The target is an anti-anti-sigma regulatory factor from Planomonospora, possibly a single domain of it.

Target sequence: MVDQLLYADPQLRIVCQTSVGPSTVRLIGEIDARNTAEVTRTLAHAARIDDSYVIDGSALTFIDVAGTRALITAVGADRRRLRAPSRPLRHILDIAYPLPTGTVTPPAA

Starting minibinder: PSRKEYYKEKLERYIGRLSERDLEEIKRAVRRDDKDRALEIIRRALGAEGEEAANLYIIFKYLEEAQ

The two are predicted to dock like this:
Amino acid sequence: MVDQLLYADPQLRIVCQTSVGPSTVRLIGEIDARNTAEVTRTLAHAARIDDSYVIDGSALTFIDVAGTRALITAVGADRRRLRAPSRPLRHILDIAYPLPTGTVTPPAA
Amino acid sequence: PSRKEYYKEKLERYIGRLSERDLEEIKRAVRRDDKDRALEIIRRALGAEGEEAANLYIIFKYLEEAQ
């Protein structure tokens, strides 16, 4: 139960929570064009540590399409690795990256 | 510049292509989370679909919530 800060700016924190299972990379705050490159680098770096990590999007208060694309790229084919999308992320996923019929991303808790 | 100013500038060219009626209906739709209605107007009036439409929806919604 150790939180490691992977990235921070005035609008966003990315923390890694190590546990018995896959690490959880938690996104806290806002992702937009000003920090998307750093998000991409941070997620790529995290993959070298634990290539099976899951992303927790429940604390994202804002994200745009560029940020969402960075998350989709990081989880690749396994959309289940993108958990608990907050409402702004869920909107973009529903509009631009819909899953095949019968698959539903759980809403944020 | 603040995020509000940044997105206001990005949205200005799109707003100029919308009638006042369409702009007001987009604003109403985003305030009530009516994605389908907002996207219908965005596609018809601006020709935007997919990622472009999603980005416009999120920007309109952000600016409406920031007021």
């Amino acid at each position: 139960m150790v939180d490691q800060l992977l990235y921070a700016d005035p609008q966003l924190r990315i923390v890694c929570q190590t546990s018995v299972g896959p690490s959880t990379v938690r996104l806290i705050g806002e992702i937009d064009a000003r920090n998307t490159a750093e998000v991409t680098r941070t997620l790529a770096h995290a993959a070298r540590i634990d290539d099976s990590y899951v992303i927790d999007g429940s604390a994202l208060t804002f994200i745009d399409v560029a940020g969402t694309r960075a998350l989709i790229t990081a989880v690749g084919a396994d959309r289940r690795r993108l958990r608990a999308p907050s409402r702004p992320l869920r909107h973009i996923l529903d509009i631009a990256y819909p899953l095949p019929t019968g698959t539903v991303t759980p809403p944020a808790a | 510049p603040s995020r509000k100013e940044y997105y206001k500038e990005k949205l200005e060219r799109y707003i100029g292509r919308l009638s006042e009626r369409d702009l007001e209906e987009i604003k109403r739709a985003v305030r009530r989370d009516d994605k389908d209605r907002a996207l219908e107007i965005i596609r018809r009036a601006l020709g935007a679909e997919g990622e472009e439409a999603a980005n416009l929806y999120i920007i309109f919604k952000y600016l409406e919530e920031a007021q």

Binding was never measured, and every structure and effect described here is a computed prediction.

## Trial 1: Glu65

Q: Binder Glu65, in helix 4, has no lasting contact with the target. What does E65Q do?

A: The modelled interface improves, and this design becomes the template, the best so far and the basis for further changes. The contacts do not explain the gain: Gln65 finds no lasting partner either, and binder Asn55 loses its hydrogen bond to the backbone of target Val65.

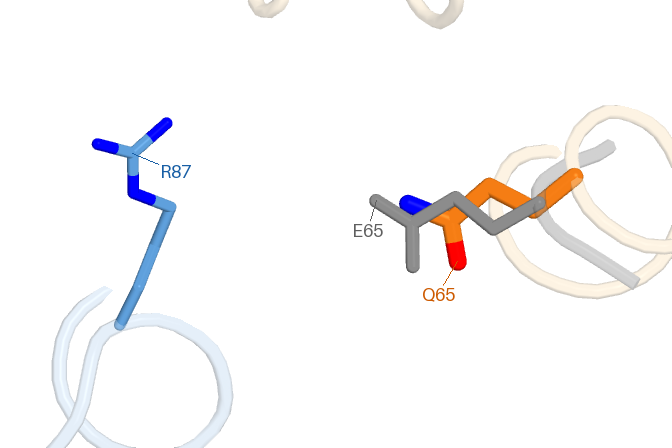
E65Q near target Arg87, with the old side chain gray, the new one orange and target residues blue. Throughout, dashed lines are the polar contacts of just the one model drawn; the discussion ignores those that don't recur across predictions.

## Trial 2: Glu51 and Tyr57

Q: In helix 4, binder Glu51 forms a salt bridge with target Arg69, hydrogen-bonds to Tyr97 and lies against Val65. Binder Tyr57 rests on target His91 and Ile95. How does E51D+Y57H fare?

A: Predicted binding is much weaker, with no reliable placement of the binder. Both replacements are smaller and may fall short of their partners, but their effects cannot be separated.

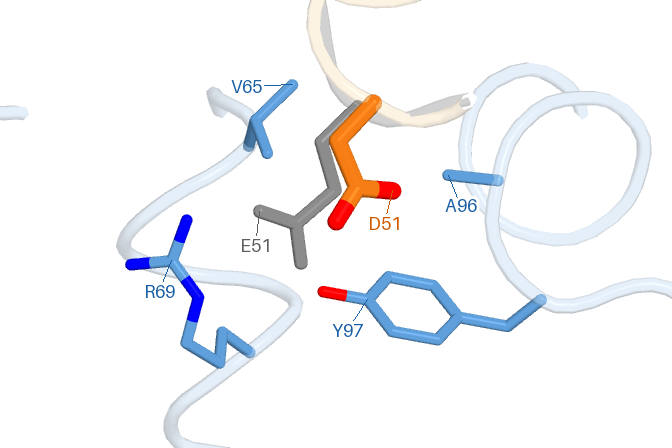
E51D, overlaid on the earlier pose, with target Val65, Arg69 and Tyr97.

## Trial 3: Lys35 and Lys61

Q: Binder Lys35, in helix 3, pairs with target Asp94 and touches His91 and Ile95, while binder Lys61 has no steady partner. What follows from K35F+K61F?

A: The calculation strongly disfavors the pair and leaves the binding mode uncertain. Either rigid ring may fit poorly where a flexible lysine sat.

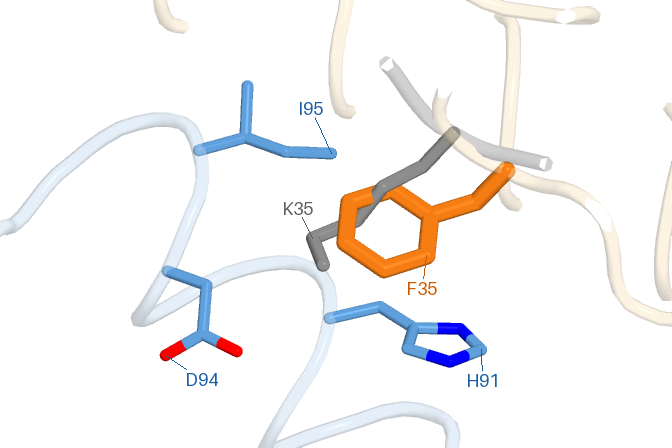
K35F with target His91, Asp94 and Ile95.

## Trial 4: Arg3

Q: Binder Arg3, in helix 1, forms salt bridges with target Glu30 and Asp32, touches Phe62 and lies near Arg34. What is the effect of R3D?

A: It is predicted to be very damaging, and no trustworthy complex emerges. Aspartate probably turns attraction to the target's acidic residues into repulsion.

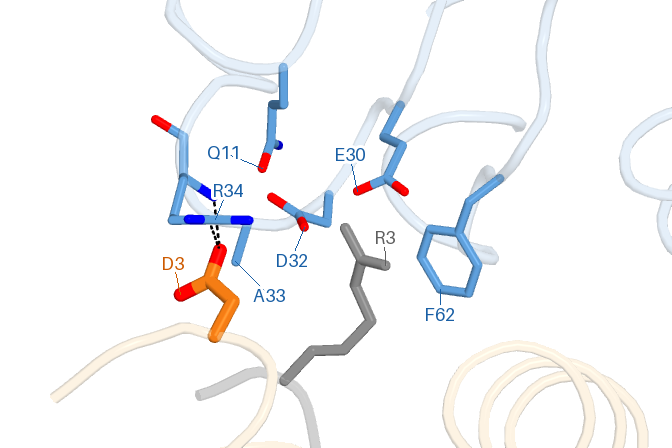
R3D with target Glu30, Asp32, Arg34 and Phe62.

## Trial 5: Leu39

Q: Binder Leu39, in helix 3, makes a hydrophobic contact with target Ile95. What happens with L39F?

A: The modelled interface deteriorates sharply, and the binder's position becomes unclear. Phenylalanine is also hydrophobic, so its bulk or shape is the likely problem.

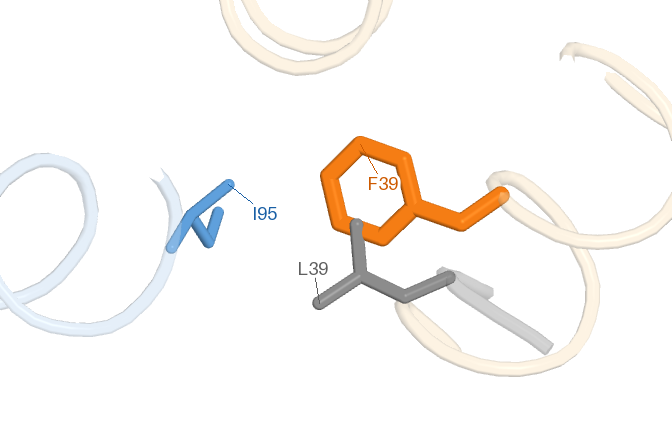
L39F beside target Ile95.

## Trial 6: Lys61

Q: Binder Lys61, in helix 4, lacks a steady contact, though it lay near target Arg87 in the starting design. How does K61D perform?

A: Predicted binding is much stronger, making this the new template. Asp61 forms a salt bridge with target Arg87, so an attraction has probably replaced an unfavorable pairing of positive charges. The binder also shifts, bringing its Tyr6 against target Arg34 and its Arg3 away from target Asp32.

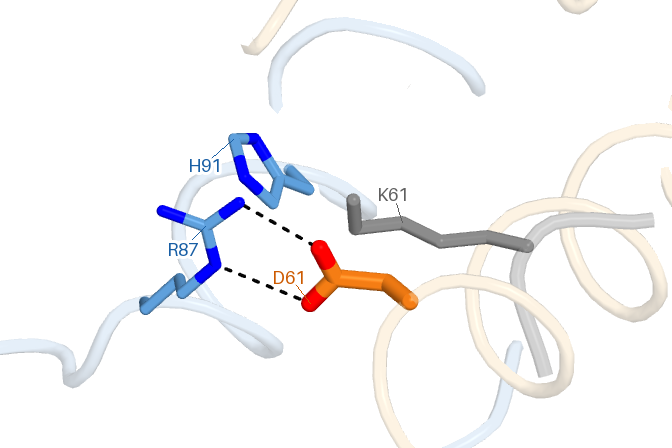
K61D with target Arg87 and His91.

## Trial 7: Lys35 and Ile58

Q: Binder Lys35 pairs with target Asp94 and hydrogen-bonds to His91. Binder Ile58, in helix 4, sits against target Phe62, Pro88, His91 and Ile92. What does K35P+I58M bring?

A: The pair is predicted to be advantageous and enters the template. Pro35 only grazes target Ile95, so the salt bridge was evidently dispensable, and binder Asp33 now hydrogen-bonds to target His91. Met58 keeps the hydrophobic contacts, perhaps helped by its flexibility. Neither change can be credited alone.

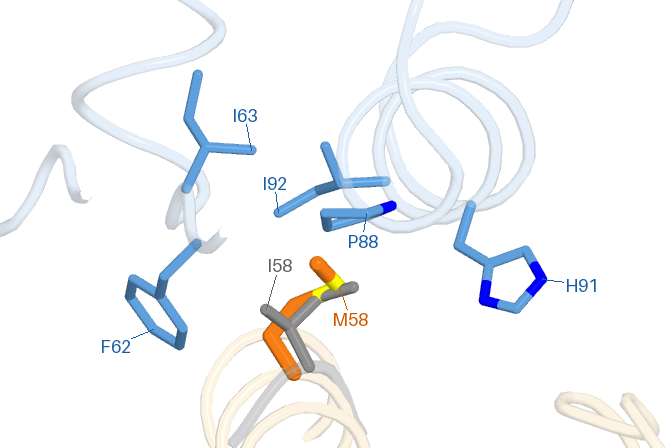
I58M with target Phe62, Pro88, His91 and Ile92.

## Trial 8: Glu51, Ile59 and Tyr62

Q: Binder Glu51 pairs with target Arg69. Binder Ile59 and Tyr62, also in helix 4, both touch target Phe62, and Tyr62 hydrogen-bonds to target Glu30. How does E51F+I59Q+Y62N turn out?

A: It is predicted to weaken binding greatly, giving no dependable arrangement. Losing the charge at 51, making the contacts with target Phe62 more polar, or both could be responsible.

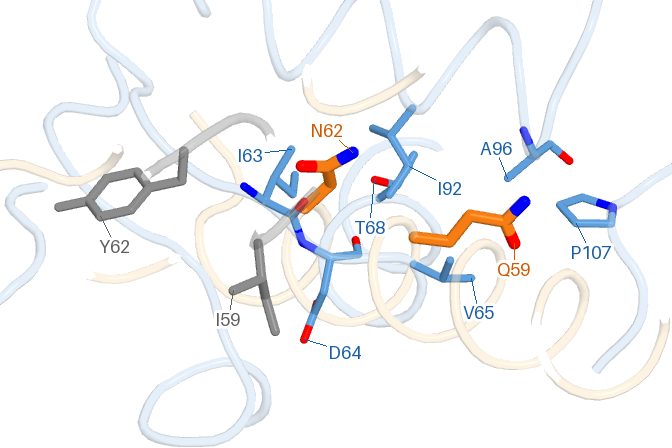
Y62N and I59Q, overlaid on the earlier pose, with target Ile63, Asp64, Val65 and Ile92.

## Trial 9: Tyr6

Q: Binder Tyr6, in helix 1, leans on target Arg34. What comes of Y6R?

A: The modelled interface deteriorates markedly. Arg6 gains a salt bridge with target Asp32 but brings its positive charge close to Arg34, and binder Arg3 loses hydrogen bonds to the backbone of target Pro10 and Gln11. These costs may outweigh the new bridge.

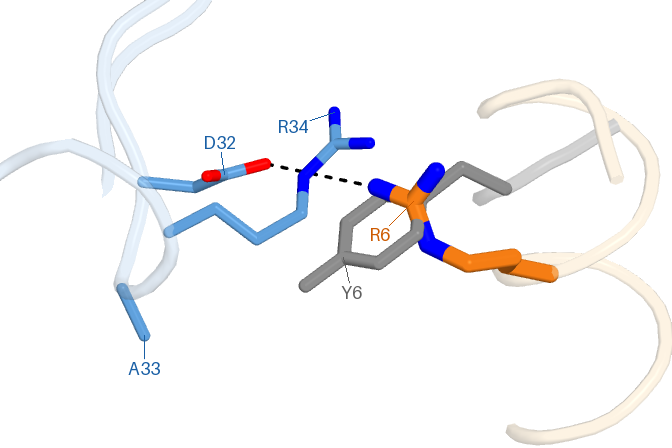
Y6R with target Asp32, Ala33 and Arg34.

## Trial 10: Leu23, Leu39 and Asn55

Q: Binder Leu23, in helix 2, has no regular target contact. Binder Leu39 touches target Ile95, and binder Asn55 hydrogen-bonds to the backbone of target Val65. What does L23G+L39V+N55E do?

A: The calculation favors the combination, which becomes the template. Gly23 has no steady partner, Val39 still meets target Ile95, and Glu55 merely brushes target Val65. The binder shifts, restoring the contacts of its Arg3 with target Asp32 and Phe62. That may explain the gain, though no single change is isolated.

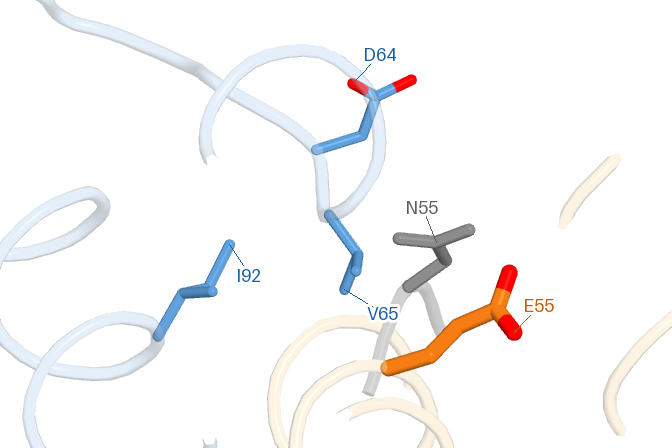
N55E with target Asp64, Val65 and Ile92.

## Trial 11: Arg3

Q: Binder Arg3 now bridges target Glu30 and Asp32 and rests on Phe62. What is the result of R3S?

A: Predicted binding is far weaker. Ser3 makes only faint contact with target Asp32 and Ala33. Together with R3D, this suggests that avoiding repulsion is not enough, and that arginine's charge and reach contribute.

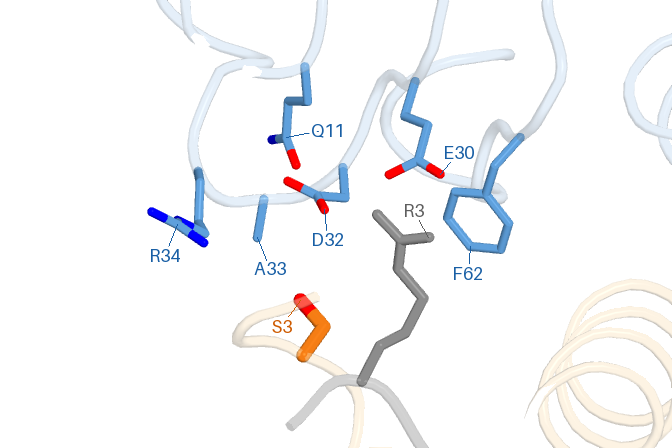
R3S with target Glu30, Asp32, Ala33 and Phe62.

## Trial 12: Tyr7 and Glu51

Q: Binder Tyr7, in helix 1, lies against target Phe62, while binder Glu51 engages target Val65, Arg69 and Tyr97. How does Y7R+E51N fare?

A: The calculation strongly disfavors it and cannot place the binder reliably. Arginine replaces an aromatic contact, and asparagine cannot form a salt bridge. Either loss could matter.

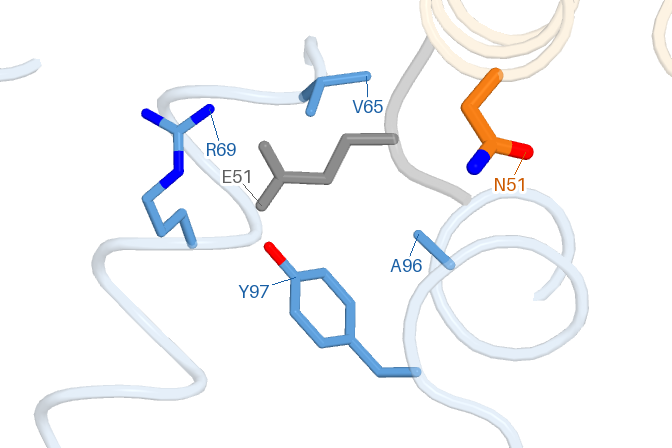
E51N, overlaid on the earlier pose, with target Val65, Arg69 and Tyr97.

## Trial 13: Glu51, Tyr62 and Gln65

Q: Binder Glu51 pairs with target Arg69, binder Tyr62 touches target Phe62, and binder Gln65 skims target Arg87. What happens with E51Y+Y62I+Q65M?

A: The set is predicted to be highly damaging, leaving the complex ill defined. The lost charge at 51 and the lost ring at 62 are both plausible causes.

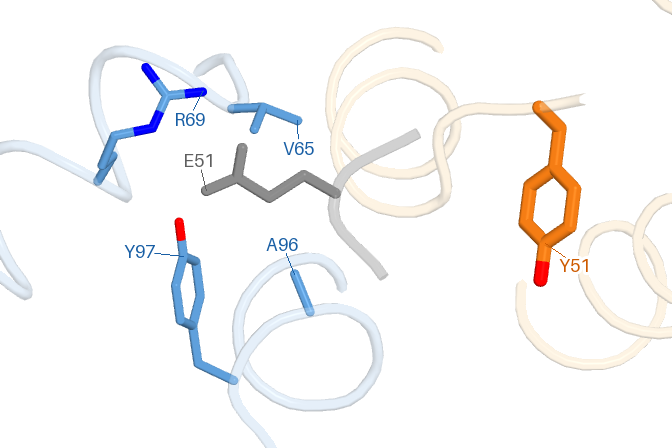
E51Y, overlaid on the earlier pose, with target Val65, Arg69 and Tyr97.

## Trial 14: Arg3, Glu51 and Glu55

Q: Binder Arg3 pairs with target Glu30 and Asp32, binder Glu51 pairs with target Arg69, and binder Glu55 lightly touches target Val65. What follows from R3K+E51Q+E55G?

A: Predicted binding is much weaker, without a credible binding mode. Lysine keeps the charge but offers fewer hydrogen bonds, glutamine keeps the length but loses the charge, and glycine may loosen helix 4. Their shares are unknown.

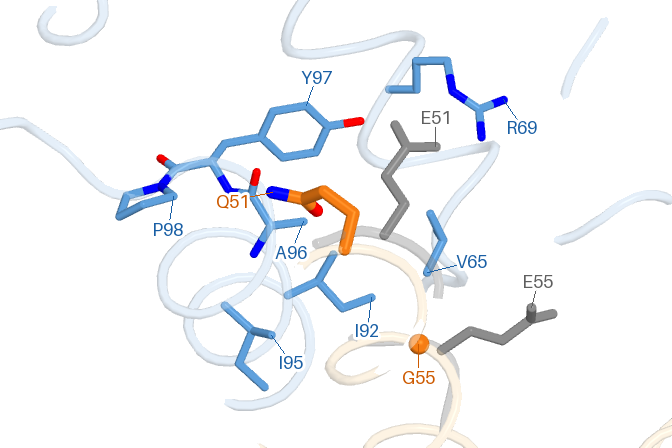
E51Q and E55G, overlaid on the earlier pose, with target Val65, Arg69, Ile92 and Tyr97.

## Trial 15: Gly50 and Met58

Q: Binder Gly50, in the loop before helix 4, grazes target Ile95 and Ala96. Binder Met58 contacts target Phe62 and Asp64. How does G50L+M58V perform?

A: The modelled interface deteriorates severely. Leu50 adds no firm contact, while Val58 touches target Phe62, Pro88 and Ile92. Binder Arg3 loses its bridge to target Asp32, and binder Glu55 approaches the similarly charged target Asp64. These indirect effects may be the cause, and either change could trigger them.

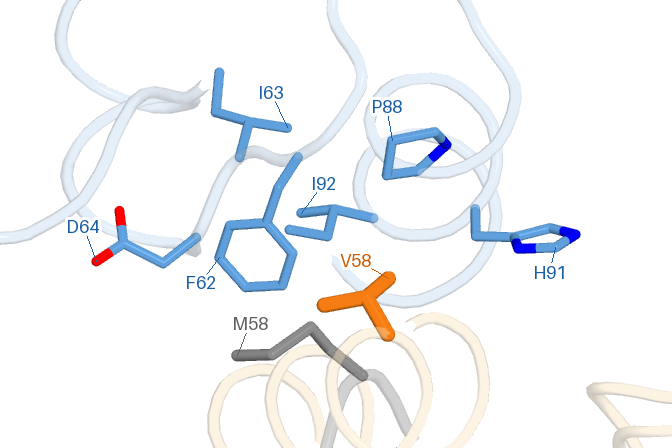
M58V with target Phe62, Asp64, Pro88 and Ile92.

## Trial 16: Val39

Q: Binder Val39 sits against target Ile95. What is the effect of V39E?

A: It is predicted to weaken binding, so the template stays. Glu39 still touches target Ile95, but a carboxylate is probably a poor neighbor for that nonpolar side chain.

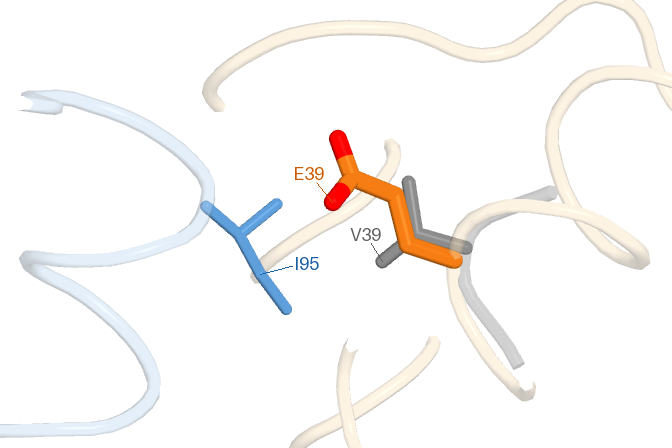
V39E beside target Ile95.

## What the predictions favor

The best design comes from trial 10 and carries L23G+K35P+L39V+N55E+I58M+K61D+E65Q. Its interface is modelled with confidence, and its predicted binding is much stronger than that of the starting design.

Final sequence: PSRKEYYKEKLERYIGRLSERDGEEIKRAVRRDDPDRAVEIIRRALGAEGEEAAELYMIFDYLEQAQ

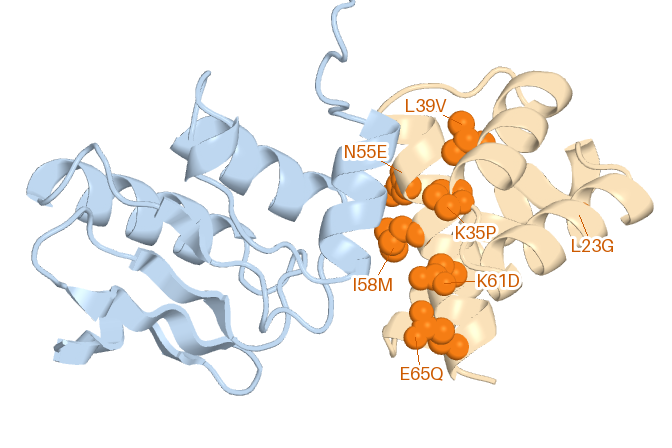
The final complex, with the target pale blue, the binder pale orange and side chains that differ from the start as orange spheres.

The predictions favor a binder that complements the target's charges: arginine at binder position 3 for target Glu30 and Asp32, aspartate at 61 for target Arg87, and glutamate at 51 for target Arg69 and Tyr97. Single changes support positions 3 and 61. Every replacement of Glu51 was disfavored, but always alongside other changes. Binder Asp33 also engages target Arg87 and His91.

Hydrophobic contacts complete the modelled interface. Binder Tyr7, Met58 and Tyr62 meet target Phe62, while binder Pro35, Val39, Ala54 and Tyr57 gather around target Ile95. Position 39 appears to suit an aliphatic side chain such as valine or leucine. Support for the other identities is less direct.

The calculations argue against an acidic or small residue at binder position 3, arginine at 6 beside target Arg34, lysine at 61 near target Arg87, and a bulky ring or negative charge at 39.